Target, an SMI1/KNR4 family protein from Streptomyces: MTLRRSGPSCPVASAAFLSADETTAWFRAWTGNGDLNGDGFRVFGQDGTGGYAAFWLIRRGRALVEQPVVFLGSEGETGVVACNLAGFLWLLADGFGPWEAATSYEPDRVPRANRELTAIAEDFAPHLRASATAVTEQATREFPDFGDTIMELCR

Starting binder, a nanobody (VHH): QVQLQESGGGLVQPGGSLRLSCAASGFTDSIYAMGWFRQAPGKEREFVAASNLAFRYTNYADSVKGRFTISTDNAKNTVYLQMNSLNSGDTAVYYCAAMVTLSRDTSTPGKYNYWGQGTQVTVSS

Predicted structure:
């Protein structure tokens, strides 16, 4: 099986979270704002466009899997793509990547469900199945200003 | 019931220090920022300091930069204001406030949804 290195729909993959120092360096570079730190994020993946997927640690005292998932793209694509890990896994199972979710990408073809990711989502959250559209719409309703607010931090 | 409870106010000599605490309880929404404001008699409530928890940065009024430090203890749901080198201009009632509606502007009182009852700080020679 030949793997491709790029494309908006490539699966997000990471062997480990970025360190605190790596996350801060990245967030400062992404925003152009040296007054910020990256401690509000746990970066766990990178898609084929070079954008980062991260937990956004806004729900104080809650487990990591309960935190919303955000995407910050290498060219400024920005959004909350799921309200929690369960939603994110079902979004991926439905054939969408975080870039597609953050940009409201409408593909030329209906995305195909991913059998392997569906199995992971079923194992993790079997009663929370939702379409990619439902996942992203819920995330936008809960966090409607995330993208605009983070872009205002940019220098 | 959502509550913000300030403590740590009191009487202090010029050049002295105080540490204010604000304990947050009863919140079901995410808290995006915690701020400190102050109001002297006959004056409008003015911004002192804020911690933007959503994006992990702090902001200070010019009059307190270098003297005051805001910090948080997430395990206790508490925000602190360490006040050093106090002078008579710092005399005021200090209010803790919480923002549950995401906004970059942490220095405007109207952006904060919940307020504490205040704690008096008096700097007297």
């Amino acid at each position: 099986m030949t793997l491709r290195r790029s494309g908006p729909s490539c699966p997000v993959a990471s062997a480990a979270f970025l360190s605190a120092d790596e996350t801060t360096a990245w967030f400062r570079a992404w925003t152009g704002n040296g007054d910020l730190n990256g401690d509000g994020f746990r970066v766990f993946g990178q898609d084929g466009t070079g954008g980062y997927a991260a937990f956004w640690l806004i729900r104080r005292g809650r487990a990591l899997v309960e935190q919303p998932v955000v995407f910050l793209g290498s060219e400024g694509e920005t959004g909350v793509v799921a309200c929690n890990l369960a939603g994110f896994l079902w979004l991926l199972a439905d054939g969408f990547g975080p870039w597609e979710a953050a940009t409201s990408y409408e593909p030329d073809r209906v995305p195909r469900a991913n059998r392997e990711l569906t199995a992971i989502a079923e194992d993790f959250a079997p009663h929370l199945r939702a379409s990619a559209t439902a996942v992203t719409e819920q995330a936008t309703r809960e966090f409607p200003d995330f993208g605009d607010t983070i872009m205002e931090l940019c220098r | 019931q959502v509550q913000l409870q300030e403590s740590g106010g009191g009487l202090v000599q010029p050049g002295g220090s105080l540490r204010l605490s604000c304990a947050a309880s009863g919140f079901t929404d995410s808290i995006y920022a915690m701020g400190w404001f102050r109001q002297a008699p006959g004056k409008e409530r003015e911004f002192v300091a804020a911690s933007n928890l959503a994006f992990r940065y702090t902001n200070y009024a010019d009059s307190v930069k270098g003297r005051f430090t805001i910090s948080t203890d997430n395990a206790k749901n508490t925000v602190y204001l360490q006040m050093n080198s106090l002078n008579s201009g710092d005399t005021a009632v200090y209010y803790c406030a919480a923002m549950v509606t995401l906004s970059r502007d942490t220095s405007t009182p109207g952006k904060y949804n919940y307020w504490g009852q205040g704690t008096q700080v008096t700097v007297s020679s």

The site on the target comprised helix residues Phe27, Glu142, Asp145, Phe146, Thr149, Ile150, Glu152 and Leu153, strand residues Phe41 and Trp56, and loop residues Leu36, Asn37, Asp39, Gly40, Ile58, Arg59, Arg60 and Phe143. Numbering ran sequentially along each chain, without an antibody scheme. Every structure and every verdict on binding came from prediction, and none from measurement.

The first design carried p.Thr28Asn and p.Ser30Leu in the binder's CDR1. The starting nanobody could not be placed reliably on the target, so neither old residue had assignable contacts. In this mutant, predicted binding was enhanced. Leu30 lay against target Ile58, Arg59 and Phe143, while Asn28 found no lasting partner. Leucine probably supplied a nonpolar anchor that serine could not, although the two mutations were not separated. This design became the current lead.

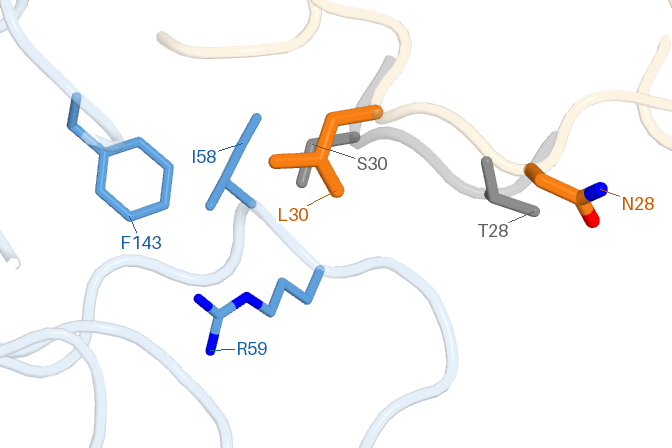
Binder p.Ser30Leu and p.Thr28Asn with target Ile58, Arg59 and Phe143; in close-ups, old side chains are gray, new ones orange and target residues blue. The close-ups each come from a single predicted structure, whose polar contacts are dashed; the description keeps to bonds found in a majority of the models.

Next came p.Arg56Glu in CDR2. Binder Arg56 had rested on target Asp39 and Gly40, close to the like charge of Arg60. With glutamate, the binder was expected to bind less avidly than the current lead. Glu56 only grazed target Asn37 and Gly40. Reversing the charge may have traded repulsion from Arg60 for repulsion from Asp39.

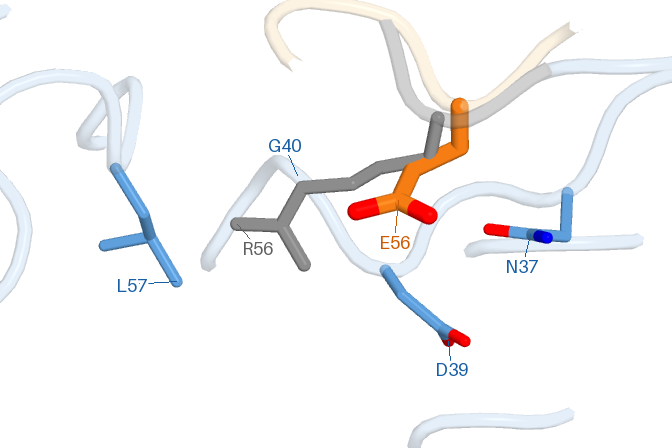
Binder p.Arg56Glu with target Asn37, Asp39 and Gly40.

The mutation p.Leu53Lys replaced a CDR2 leucine that just brushed target Arg60. Set against this variant, the current lead held a large predicted advantage. The mutant had no dependable docking, plausibly because lysine brought a positive charge up to that arginine.

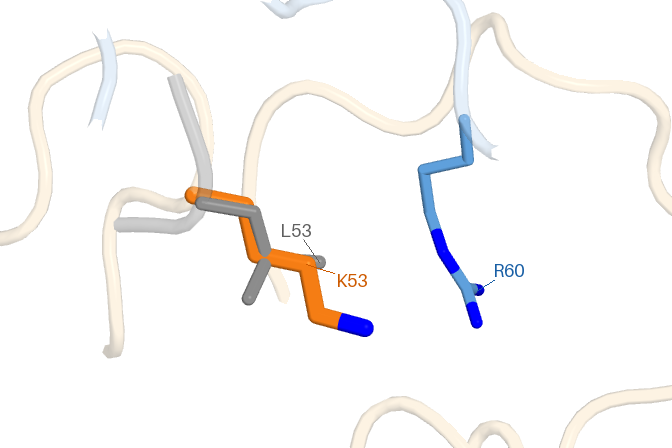
Binder p.Leu53Lys with target Arg60.

The following design paired the reversion p.Asn28Thr with p.Arg56Thr. Binder Asn28 had no regular partner, and Arg56 still lay on target Asp39 and Gly40, near Arg60. The pair gave a better predicted binder and was carried forward. Thr28 stayed unengaged, while Thr56 touched target Asp39 and hydrogen-bonded to Asn37, including through a backbone bond. Nearby, binder Leu53 settled against target Arg60, and binder Phe55 lost its contact with target Trp56. A short, neutral hydroxyl side chain likely suited this loop of mixed charge, though the reversion's share was not isolated.

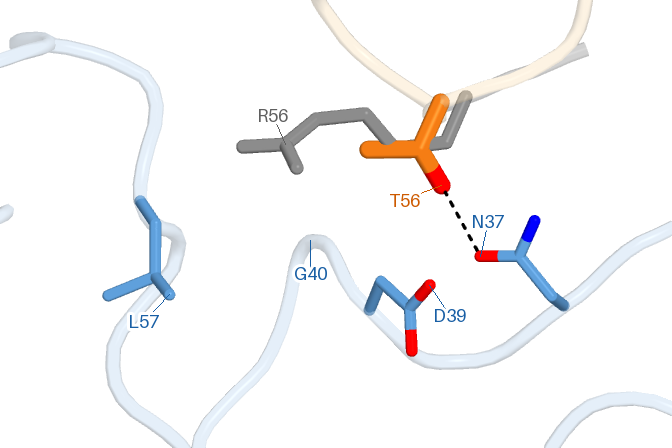
Binder p.Arg56Thr with target Asn37, Asp39 and Gly40.

Then p.Ile31Asp was combined with p.Thr56Lys. In CDR1, Ile31 had lightly touched target Ile58, while Thr56 held the hydrogen bonds to target Asn37. The mutant's modelled binding was greatly diminished, and no trustworthy complex emerged. Losing those bonds, putting a charge beside Ile58, or both could have been responsible.

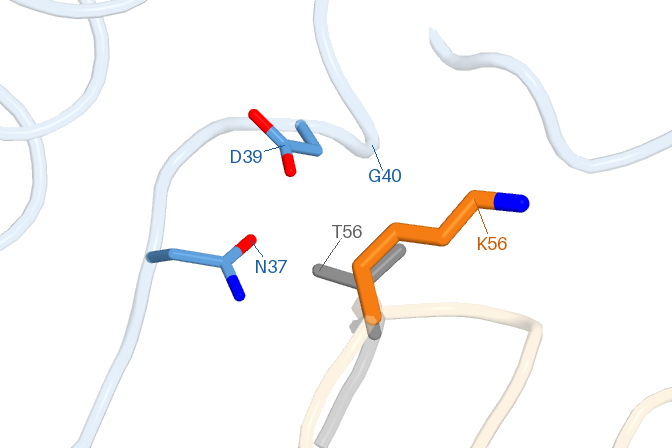
Binder p.Thr56Lys with target Asn37, Asp39 and Gly40.

In CDR1, p.Tyr32His altered a ring that leaned on target Trp56 and Ile58. With histidine, the binder was predicted to hold the target far less avidly. Its placement became uncertain, suggesting that the smaller, more polar ring covered this hydrophobic patch poorly.

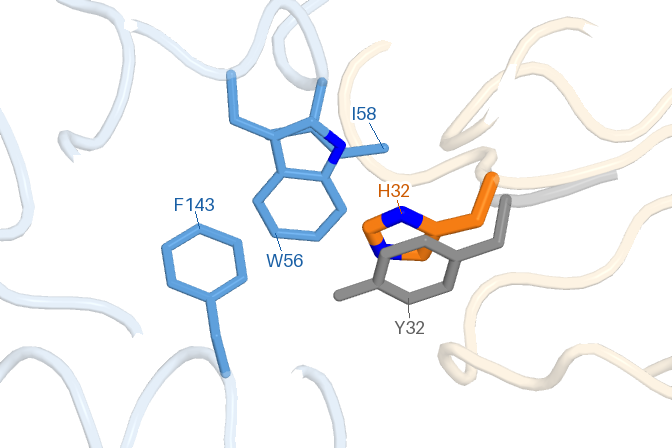
Binder p.Tyr32His with target Trp56, Ile58 and Phe143.

The mutation p.Leu30Met changed the CDR1 residue nestled against target Ile58, Arg59 and Phe143. In computed binding, the advantage went to the current lead by a wide margin. The variant could not be positioned with confidence. Methionine is also hydrophobic, so leucine's branched shape and lower flexibility may have mattered.

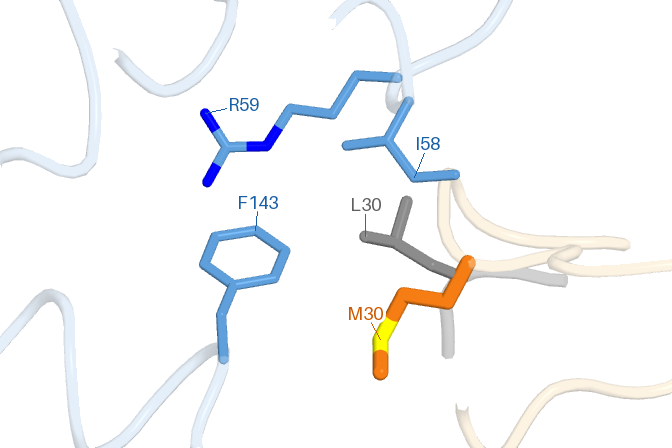
Binder p.Leu30Met with target Ile58, Arg59 and Phe143.

Two binder tyrosines changed together in p.Tyr32Phe and p.Tyr57Met. Tyr32 had contacted target Trp56 and Ile58, and Tyr57, in CDR2, target Leu36 and Leu153. The result was a far worse predicted binder, with no settled binding mode. The missing hydroxyl at position 32 or the missing ring at 57 could each have contributed.

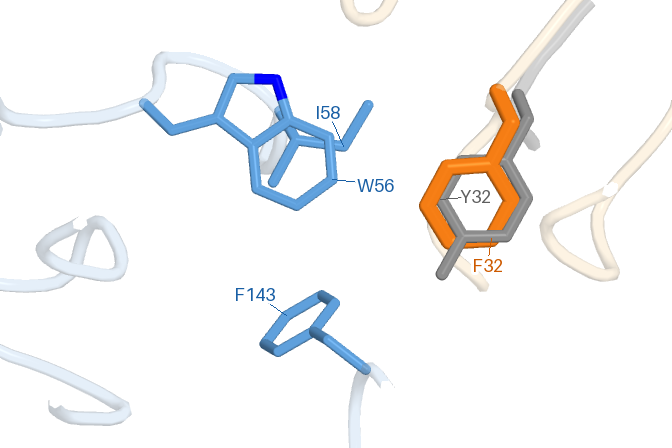
Binder p.Tyr32Phe with target Trp56, Ile58 and Phe143.

With p.Leu30Gly, the side chain facing target Ile58, Arg59 and Phe143 was removed. Predicted binding of this mutant was sharply diminished, and its contacts could not be assigned. Glycine presumably left the patch uncovered and may also have loosened CDR1.

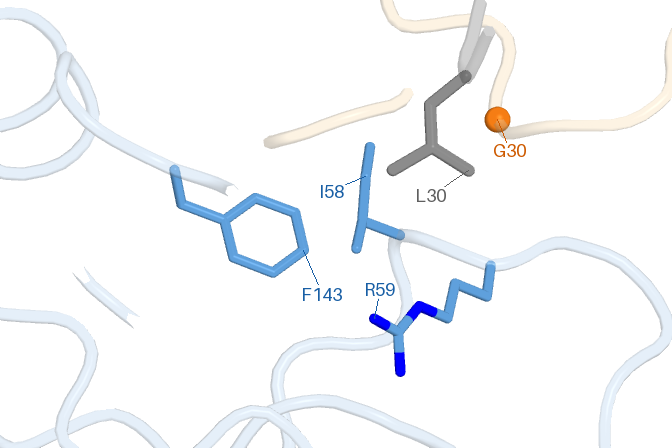
Binder p.Leu30Gly with target Ile58, Arg59 and Phe143.

Another design combined p.Tyr32Asp and p.Tyr57Leu, replacing the ring on target Trp56 and Ile58 and the ring on target Leu36 and Leu153. With these mutations, the binder was expected to bind much less avidly. No reliable arrangement was found. A carboxylate seemed ill suited to the nonpolar partners of position 32, but its effect could not be separated from that of Leu57.

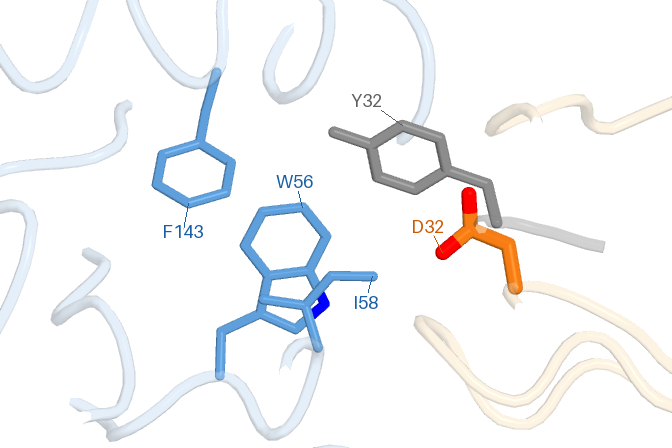
Binder p.Tyr32Asp with target Trp56, Ile58 and Phe143.

Next, p.Leu30Phe accompanied p.Arg104Pro. Binder Leu30 had met target Ile58, Arg59 and Phe143, while Arg104, in CDR3, lay along target Glu152 and Leu153 and formed a salt bridge with the glutamate. The predicted comparison strongly favored the current lead. Phe30 kept only Arg59, Pro104 touched target Thr149, Glu152 and Leu153, and binder Tyr32 came away from target Trp56. The bulkier ring may have displaced CDR1, although proline could also have constrained CDR3 unfavorably.

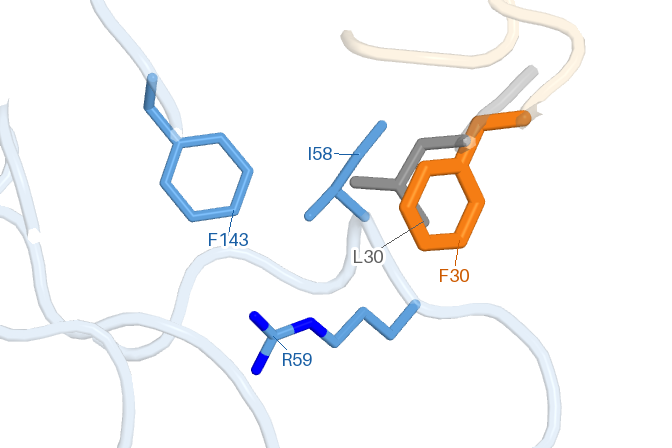
Binder p.Leu30Phe with target Ile58, Arg59 and Phe143.

In CDR2, p.Ala54Thr replaced a residue that made a backbone hydrogen bond to target Trp56. This gave a much worse binder in the prediction, without a credible docked position. A β-branched side chain probably crowded the close approach that the bond required.

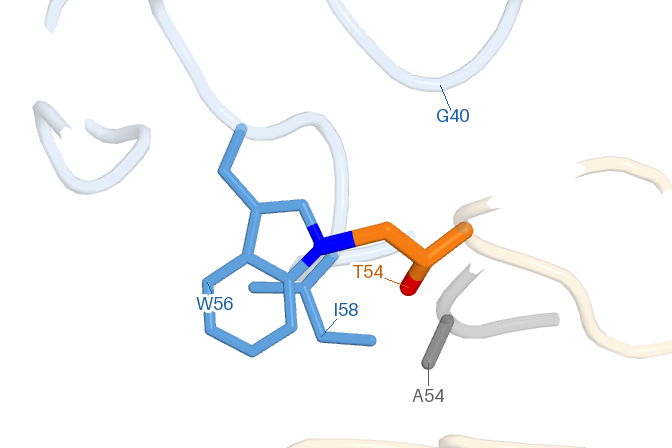
Binder p.Ala54Thr with target Gly40, Trp56 and Ile58.

The mutation p.Arg104Gln exchanged the CDR3 arginine that paired with target Glu152 and touched Leu153. The mutant's computed binding was enhanced, and it became the current lead. Gln104 kept contact with both residues but had no salt bridge. The bridge was apparently dispensable, and the contacts did not explain the gain.

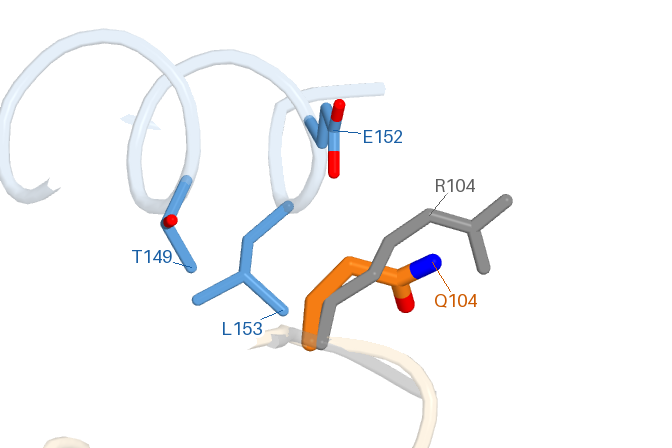
Binder p.Arg104Gln with target Thr149, Glu152 and Leu153.

On that background, p.Tyr32Leu put an aliphatic side chain where the CDR1 ring had met target Trp56 and Ile58. With leucine, the binder was modelled as far less avid, and its orientation was unresolved. Hydrophobicity alone seemed insufficient to replace tyrosine's shape and reach.

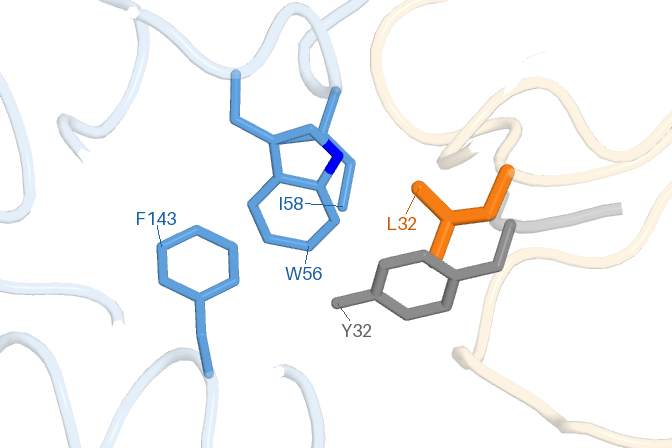
Binder p.Tyr32Leu with target Trp56, Ile58 and Phe143.

In CDR3, p.Leu102Gly removed a side chain lying on target helix residues Asp145 and Thr149. Between variant and current lead, predicted binding heavily favored the lead. The variant lacked a well-defined fit, perhaps through lost contact with the helix, a more mobile loop, or both.

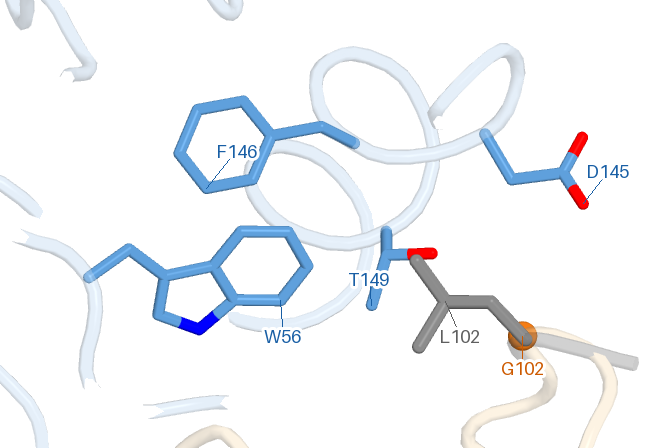
Binder p.Leu102Gly with target Trp56, Asp145, Phe146 and Thr149.

The mutation p.Leu53Phe changed the CDR2 leucine resting against target Arg60. It yielded a better predicted binder and was kept. Phe53 stayed on Arg60, and binder Ala54 now sat against target Trp56 as well as hydrogen-bonding to it. An aromatic face can pair favorably with arginine's guanidinium group, which may explain why phenylalanine suited a position where lysine did not.

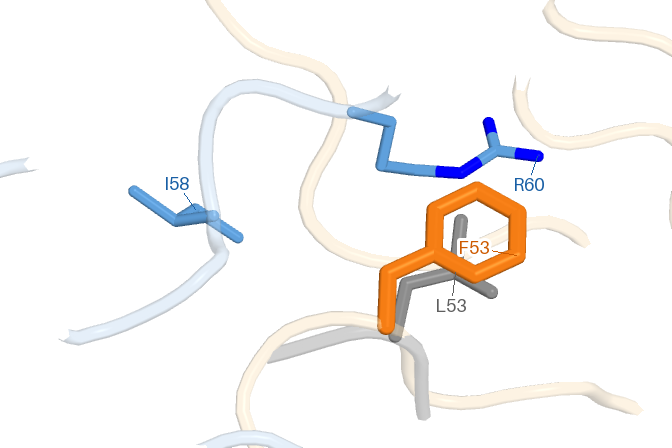
Binder p.Leu53Phe with target Ile58 and Arg60.

That design was the best overall, with a confidently modelled interface and far better predicted binding than the start. It carried p.Ser30Leu, p.Leu53Phe, p.Arg56Thr and p.Arg104Gln.

Final sequence: QVQLQESGGGLVQPGGSLRLSCAASGFTDLIYAMGWFRQAPGKEREFVAASNFAFTYTNYADSVKGRFTISTDNAKNTVYLQMNSLNSGDTAVYYCAAMVTLSQDTSTPGKYNYWGQGTQVTVSS

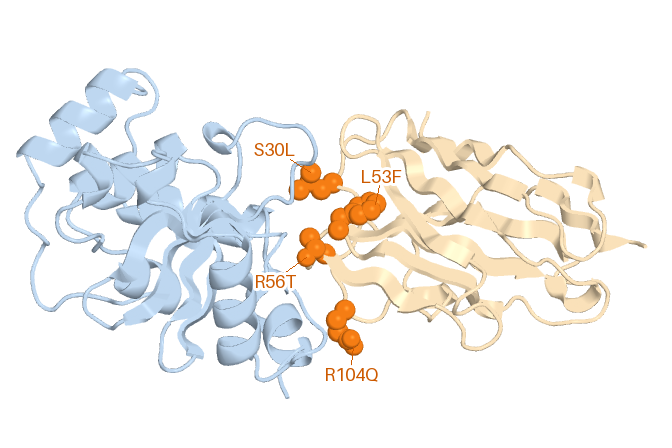
The whole final complex, with the target pale blue, the binder pale orange and side chains that differ from the start as orange spheres.

Taken together, the predictions favored closely fitted nonpolar contacts edged by neutral polar residues. In CDR1, they favored leucine at 30, against target Ile58, Arg59 and Phe143, and tyrosine at 32, against Trp56 and Ile58. In CDR2, they favored an aromatic at 53 beside target Arg60, a small residue at 54 beside Trp56, and a short, uncharged hydrogen-bonding residue at 56 for Asn37. In CDR3, leucine at 102 and glutamine at 104 suited the target helix.

Three other binder residues completed the modelled interface, though none was varied alone. Phe55 covered target Phe41, Phe146, Thr149, Ile150 and Leu153, Tyr57 touched Leu153, and framework Asn77 hydrogen-bonded to Arg60. The predictions disfavored lysine at 53, charge at 56, added bulk at 54, glycine in place of either anchoring leucine, and even seemingly mild replacements at 30 and 32.